User: The target, an excinuclease ABC C subunit domain protein from Bacteroidota, meets its binder with a patch built from strands, helices and nearby loops, mixing greasy, polar and charged side chains.
The target sequence: MECFVYIIYSEKLDQFYKGQTQNIQKRIERHNAGSEKATKAGCPWRFIWSGQKDSRSEALLLENKLKNLSRKRLIQFMLKYSEGFATQNELLFIQKLS
The starting binder, a 91-residue minibinder: QEEEEEEEEELSEAARARLIALLLGNYDSNVRAILEEHYRSKRGGSSAFAKFVMASPEKRKYFPGLSRSTIKRIGFKYWIQNHVAPALAAQ

In silico complex, binder last:
Amino acid sequence: MECFVYIIYSEKLDQFYKGQTQNIQKRIERHNAGSEKATKAGCPWRFIWSGQKDSRSEALLLENKLKNLSRKRLIQFMLKYSEGFATQNELLFIQKLS
Amino acid sequence: QEEEEEEEEELSEAARARLIALLLGNYDSNVRAILEEHYRSKRGGSSAFAKFVMASPEKRKYFPGLSRSTIKRIGFKYWIQNHVAPALAAQ
């Protein structure tokens, strides 16, 4: 069963949030509905980057790695795996933050 | 638990340029038609897309020299770019 790791960004907080899910669209919609305590303060959240894993355990390992990266290293990670950007606009946005 | 990592054949200059275009989401009409066929009724599932392509010699001919892993990446890019990102932008 396919699982996804995703990265979203809050302009309000100037912060990234990393998560995993089996359905990216529904999960991010829940964040932006204010339904998640951990992310409520940062609404609205912008979908930046995602990666696909073939198992939940692999997705959880990647999620944990991304949560342990500094902001600089997280940006470098996304630019290295640039096929994961949601659109070209998000790639350009992240390039300007580097 | 290691996934099979198929080695891709060495690609010609033209084939490499085409691969780069596909990974950036620039699809020719044949590849786009195959992506649209699979994803019309599916919600994600790039492993399923790769299987869909690899099970058909007719479809595989439009992905010459590309590994299953690379075909998965192409399908995932299409799904994100054409379904997930637009849906979230409409919020």
């Amino acid at each position: 069963m396919e699982c996804f790791v995703y990265i979203i960004y809050s302009e309000k907080l100037d912060q990234f949030y990393k998560g995993q899910t089996q359905n990216i669209q529904k999960r991010i919609e829940r964040h932006n509905a204010g339904s998640e305590k951990a992310t409520k303060a940062g609404c609205p959240w912008r979908f930046i980057w995602s990666g696909q894993k073939d198992s939940r355990s692999e997705a959880l390992l990647l999620e944990n790695k991304l949560k342990n990266l500094s902001r600089k290293r997280l940006i470098q990670f996304m630019l290295k795996y640039s096929e994961g950007f949601a659109t070209q606009n998000e790639l350009l946005f992240i390039q300007k933050l580097s | 638990q290691e996934e099979e990592e198929e080695e891709e054949e060495e690609l010609s200059e033209a084939a490499r340029a085409r691969l780069i275009a596909l990974l950036l989401g620039n699809y020719d009409s044949n590849v786009r038609a195959i992506l649209e066929e699979h994803y019309r009724s599916k919600r994600g599932g790039s492993s399923a897309f790769a299987k869909f392509v690899m099970a058909s010699p007719e479809k595989r001919k439009y992905f010459p020299g590309l590994s299953r892993s690379t075909i998965k990446r192409i399908g995932f890019k299409y799904w994100i770019q054409n379904h997930v990102a637009p849906a979230l932008a409409a919020q």
On the target, the strands bring F4, F47, S50, G51 and Q52, the helices I28, E29 and E83, and the loops E2, D54 and Y81. The structures and the binding outcomes are all computed with a structure prediction model, not measured in the lab. The first edit is L88V, in the binder's last helix, helix 5. What does L88 touch, and what follows?

Expert: The starting design has no confident pose, so L88's contacts can't be read. The edit ranks worse, and the starting design stays the working design. V88 has no confident pose either. Valine is shorter than leucine, so some greasy contact may be lost, but that is only an inference.

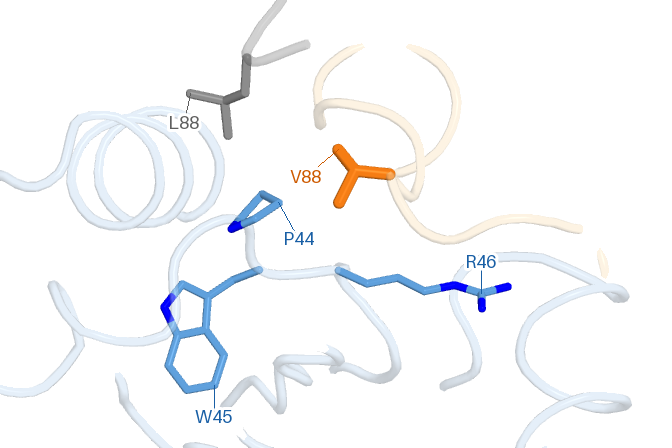
Close-up of L88V, with the old binder laid onto the new pose and target P44, W45 and R46 drawn; the old side chain is gray, the new one orange and the target's residues blue. These views use one predicted model apiece and draw its polar contacts as dashes; only those that persist from model to model count as bonds in the text.

User: Next, F76M and A85F go in together, both in helix 5. How does that pair fare?

Expert: Neither old residue has contacts that can be trusted. The pair is predicted to be neutral, so it isn't carried forward. The new side chains are no better placed. Both edits keep their positions nonpolar, which may be why little changes.

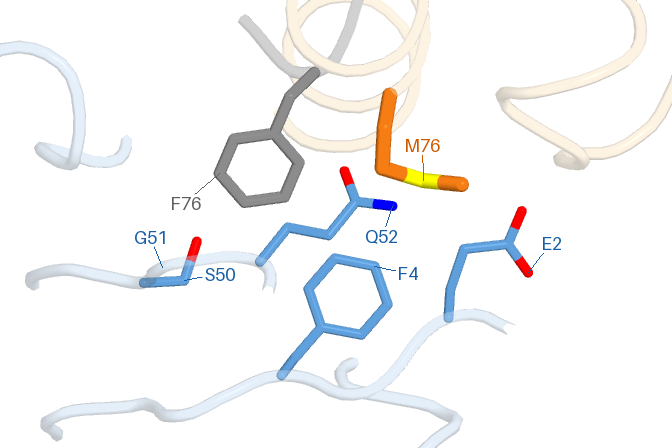
Close-up of F76M, with target E2, F4, S50, G51 and Q52 drawn.

User: What about S47T, in helix 3, combined with K72D in helix 5?

Expert: S47 and K72 also lack a dependable pose. Computed binding goes down, and the working design is unchanged. No contacts can be read for T47 or D72. K72D turns a positive charge negative, which may matter, but the two edits aren't separated here.

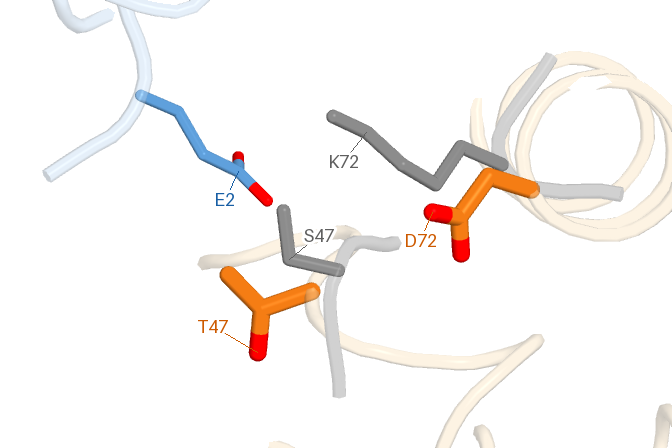
Close-up of S47T and K72D, with the old binder laid onto the new pose and target E2 drawn.

User: Then take S47 alone and make it much larger: S47Y.

Expert: The starting contacts of S47 remain unknown. This edit is predicted to make no real difference, and it is set aside. Y47 does get a readable position: its backbone hydrogen-bonds to target E2, its side chain packs against E2, and it also hydrogen-bonds to target D54. Why these contacts bring no computed gain isn't clear.

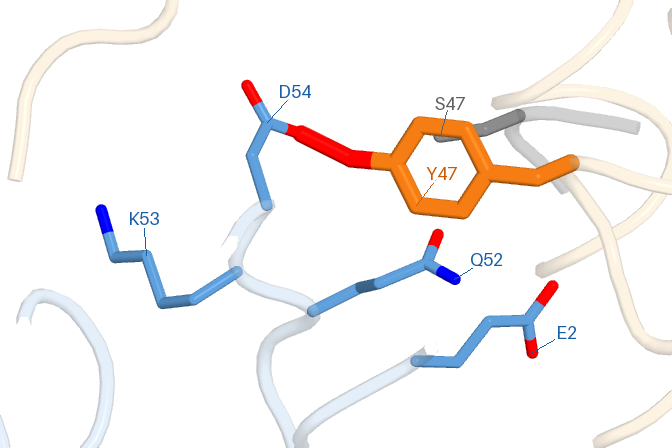
Close-up of S47Y, with target E2, Q52, K53 and D54 drawn.

User: Three edits at once: Q1R in the N-terminal loop, S47N in helix 3 and F76E in helix 5.

Expert: None of the three old residues has a reliable pose. The trio is predicted to be deleterious, and the working design stays put. The new residues can't be placed with confidence. F76E swaps an aromatic ring for a negative charge, a plausible problem, though any of the three could contribute.

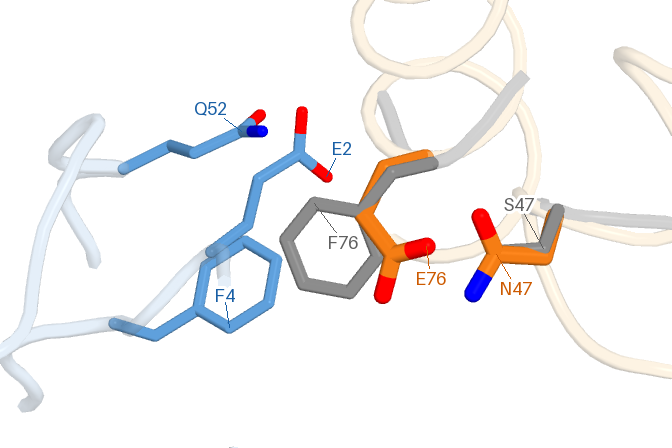
Close-up of F76E and S47N, with the old binder laid onto the new pose and target E2, F4 and Q52 drawn.

User: R73N and A87H, both in helix 5?

Expert: What R73 and A87 touch is still uncertain. With both edits the design ranks worse, so neither is kept. N73 and H87 have no confident pose. R73N removes a positive charge and A87H adds bulk; either might hurt, and the pair can't say which.

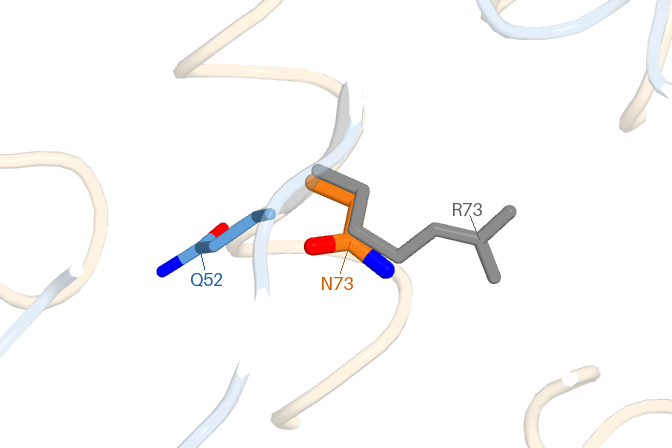
Close-up of R73N, with the old binder laid onto the new pose and target Q52 drawn.

User: Now K72R, W79Y and H83V, all in helix 5.

Expert: The old residues again give no contacts to rely on. This time the design ranks better and becomes the working design. R72 lightly touches target Q52, while Y79 and V83 hold no steady contact with the target. Arginine keeps the positive charge at 72, which may help, but the gain belongs to the three edits together.

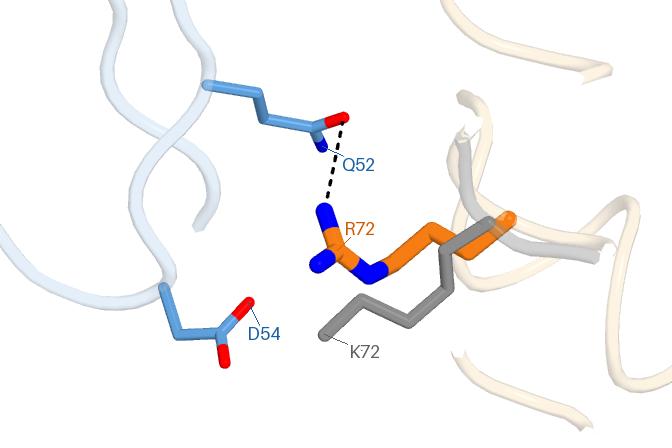
Close-up of K72R, with target Q52 and D54 drawn.

User: On that design, S46H, at helix 3. What is S46 doing beforehand?

Expert: The backbone of S46 hydrogen-bonds to target E2, and its side chain hydrogen-bonds to target Q52. The edit is expected to reduce affinity, and S46 stays. H46 has no confident pose. Histidine is much bulkier than serine and may not fit where serine did.

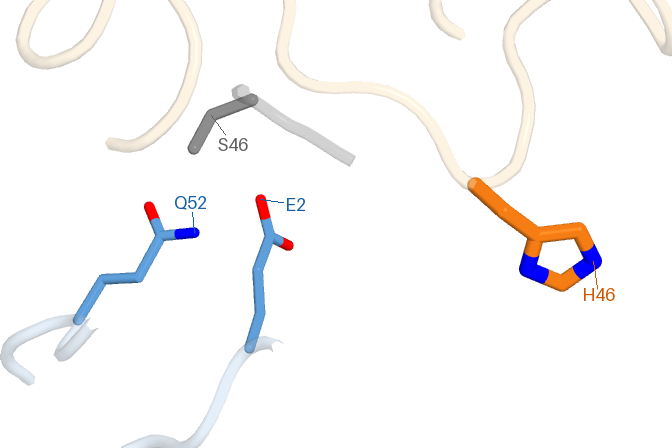
Close-up of S46H, with the variant laid onto the earlier design's pose and target E2 and Q52 drawn.

User: And I74V, in helix 5?

Expert: I74 has no steady contact with the target. Computed binding goes up, and V74 is carried forward. V74 doesn't settle on the target either; the one new contact is elsewhere, where binder L23 packs against target E83. The contacts don't really explain the gain.

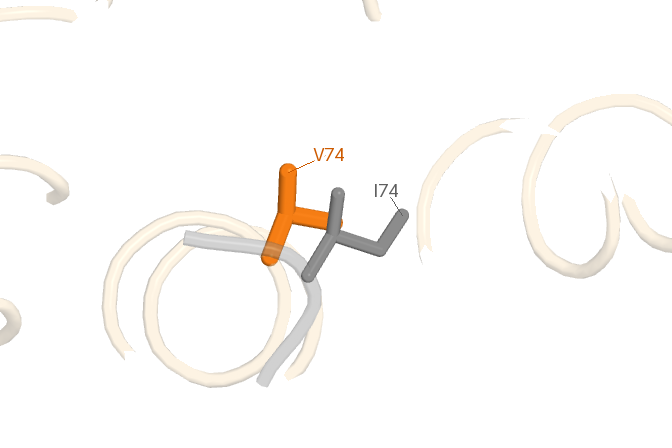
Close-up of I74V, with no target residue close enough to be drawn.

User: Back to position 46, now with S46P.

Expert: In the working design, S46 hydrogen-bonds to target E2 through its backbone, and to E2 and Q52 through its side chain. The edit is predicted to be beneficial, so P46 joins the working design. P46 packs on target F4 and Q52, the backbones of G45 and A48 hydrogen-bond to E2, and R72 packs on Q52. Two contacts go: L23 with E83, and the K77 side chain with the backbone of target F85. Proline's rigid, nonpolar ring may suit the spot beside F4.

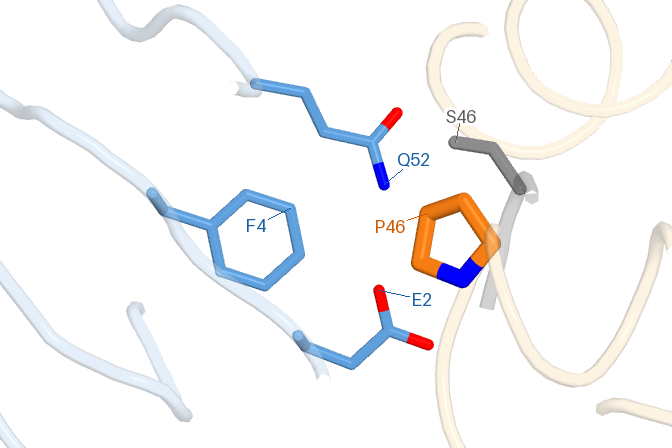
Close-up of S46P, with target E2, F4 and Q52 drawn.

User: Next, E2D in the binder's N-terminal loop, with Y79I in helix 5.

Expert: The binder's own E2 only grazes target Y81, while Y79 now packs on target F4. Computed binding falls sharply, and both edits are dropped. D2 and I79 have no confident pose. Y79I gives up an aromatic ring that met F4, a likely cost, but the two edits were never tried apart.

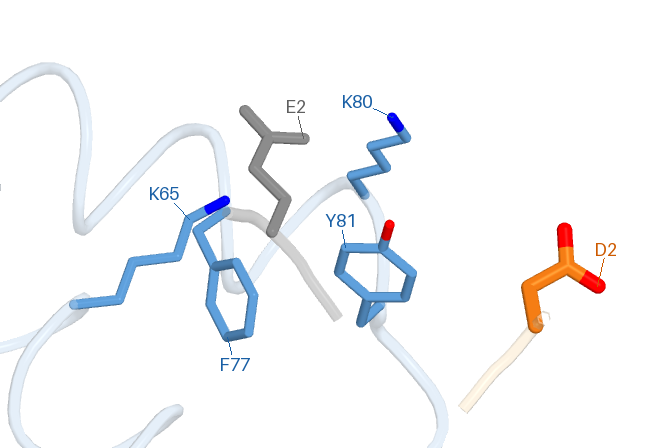
Close-up of E2D, with the variant laid onto the earlier design's pose and target K65, F77, K80 and Y81 drawn.

User: Q1N with F76W?

Expert: Q1 makes slight contact with target K65, and F76 packs across target F4, S50, G51 and Q52. The pair ranks worse, leaving the working design as it was. N1 packs on Y81, and R72 gains a hydrogen bond to Q52. W76 keeps F4 and Q52 and reaches E83 and G84, but loses S50 and G51, and A48's backbone bond to E2 goes too. Tryptophan may simply be too large here, though Q1N changed alongside it.

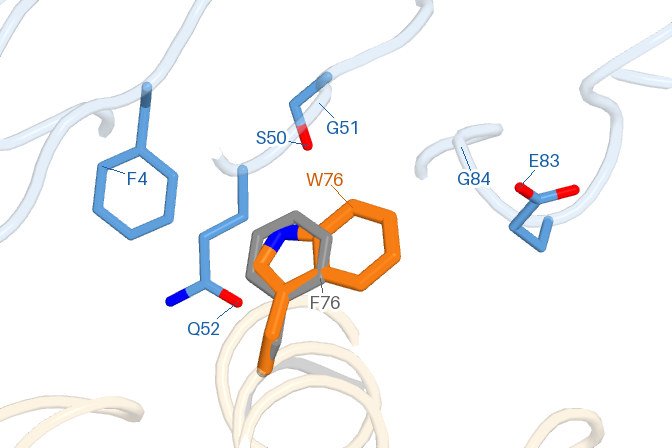
Close-up of F76W, with target F4, S50, G51, Q52, E83 and G84 drawn.

User: What if P46 becomes methionine, P46M?

Expert: P46 packs on target F4 and Q52. The variant ranks far worse, so proline stays. M46 still packs on F4 but loses Q52. Both residues are nonpolar, so the likelier difference is methionine's flexibility against proline's rigidity.

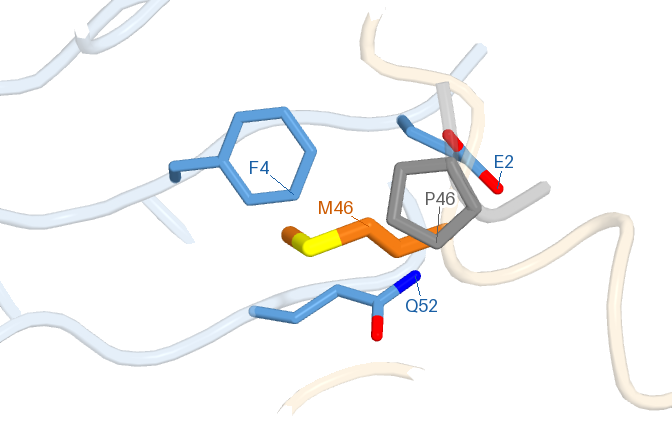
Close-up of P46M, with target E2, F4 and Q52 drawn.

User: F76L, on its own?

Expert: F76 still covers F4, S50, G51 and Q52 on the target. This edit is predicted to be strongly deleterious and isn't kept. L76 holds only F4 and Q52. K77's side chain gains a hydrogen bond to the backbone of F85, but G45 and A48 lose their backbone bonds to E2, and P46 loses Q52. Leucine has no aromatic ring, which probably matters against this surface.

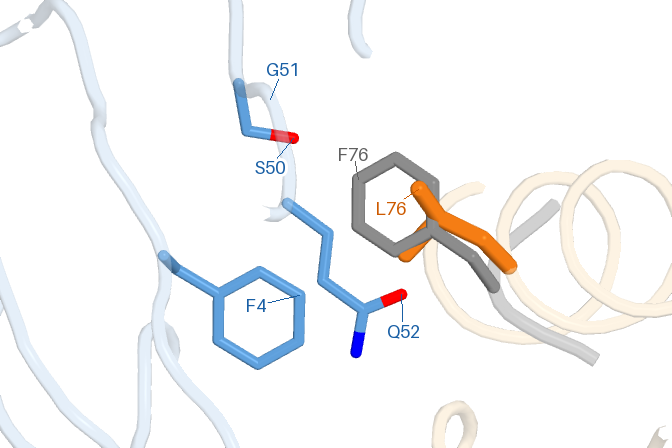
Close-up of F76L, with target F4, S50, G51 and Q52 drawn.

User: R73E, in the same helix?

Expert: R73 forms a salt bridge with target E83. Reversing the charge is expected to reduce affinity, and R73 is retained. E73 sits near E83 with the same negative charge, so repulsion is the natural inference. K77 again gains the backbone of F85, while the contacts of G45 and A48 with E2, and of P46 with Q52, are lost.

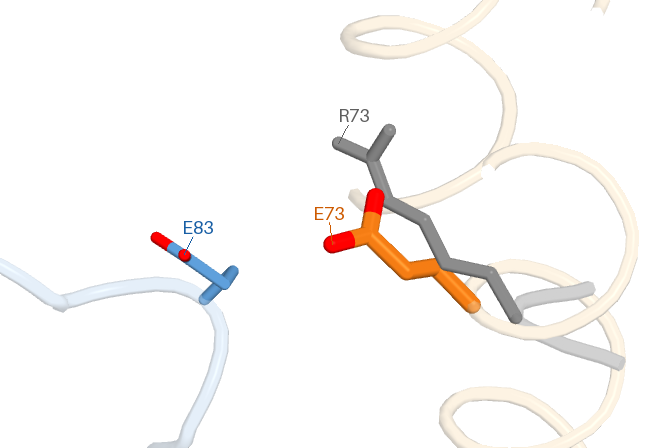
Close-up of R73E, with target E83 drawn.

User: E4D, in the N-terminal loop, together with F76H?

Expert: E4 packs on target Y81, and F76 on F4, S50, G51 and Q52. Together the edits rank better and enter the working design. D4 forms a salt bridge with target K65 and a hydrogen bond to Y81. H76 still packs on F4, S50 and G51, and adds a hydrogen bond to S50; L23 packs on E83 again. Histidine pairs an aromatic ring with polarity, which may suit this mixed patch, but E4D could share the credit.

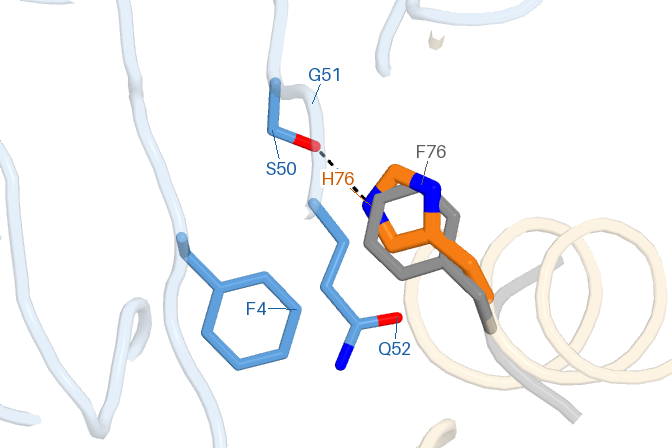
Close-up of F76H, with target F4, S50, G51 and Q52 drawn.

User: E37D in helix 2, with A85V in helix 5?

Expert: E37 has no steady contact with the target, and A85 only brushes target T87. Computed binding improves, and both edits are carried forward. D37 still makes no steady contact, while V85 packs on F47, A86 and T87. Valine's extra greasy surface is a reasonable explanation, though E37D came with it.

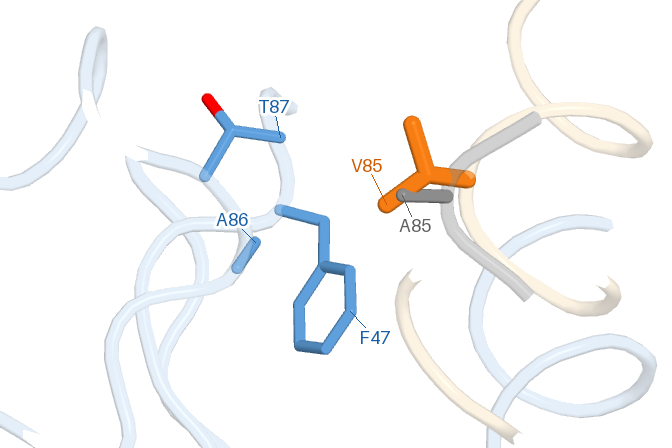
Close-up of A85V, with target F47, A86 and T87 drawn.

User: Which design now stands as the best overall?

Expert: It is this last working design, which carries E4D, E37D, S46P, K72R, I74V, F76H, W79Y, H83V and A85V. It ranks far better than the start, and its predicted interface is confident.
The final binder: QEEDEEEEEELSEAARARLIALLLGNYDSNVRAILEDHYRSKRGGPSAFAKFVMASPEKRKYFPGLSRSTIRRVGHKYYIQNVVVPALAAQ

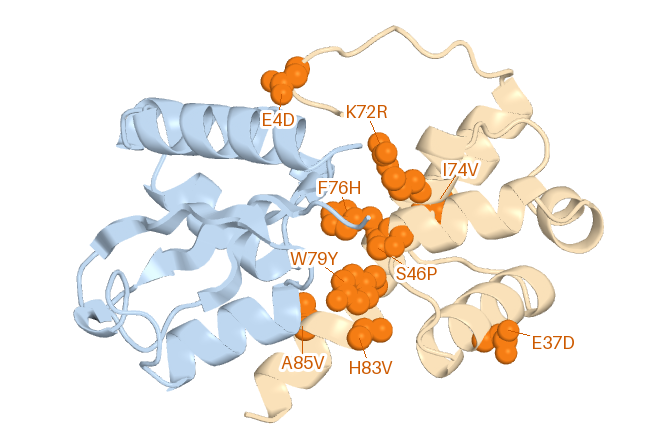
The whole final complex, with the target pale blue, the binder pale orange and the side chains that differ from the start shown as orange spheres.

User: So what does this target want from a binder?

Expert: The predictions favor an aromatic side chain at 76, facing F4, S50 and G51. Histidine is there in the best design, and leucine carries a large predicted cost; tryptophan ranks worse, though in company with Q1N. At 46 they favor proline against F4 and Q52, and both histidine and methionine are best avoided. Next to it, S47 hydrogen-bonds to target E2 and Q52, and no replacement tried there brings a computed gain.

Positive charge suits 73, which faces E83: glutamate there ranks worse. It probably suits 72 as well, where arginine meets Q52 and D54 in the final pose, though edits at 72 always came with others. Tyrosine at 79 packs on F4, and losing it is a suspected cost, not an isolated one.

Toward the end of helix 5, I80, V84, V85 and L88 lay nonpolar side chains around F47. Trimming L88 to valine ranks worse, while valine at 85 looks favorable, with E37D as a possible partner. Overall, the predictions favor rings near F4, grease near F47 and positive charge near E83, and they disfavor negative charge at 73 and a flexible side chain at 46.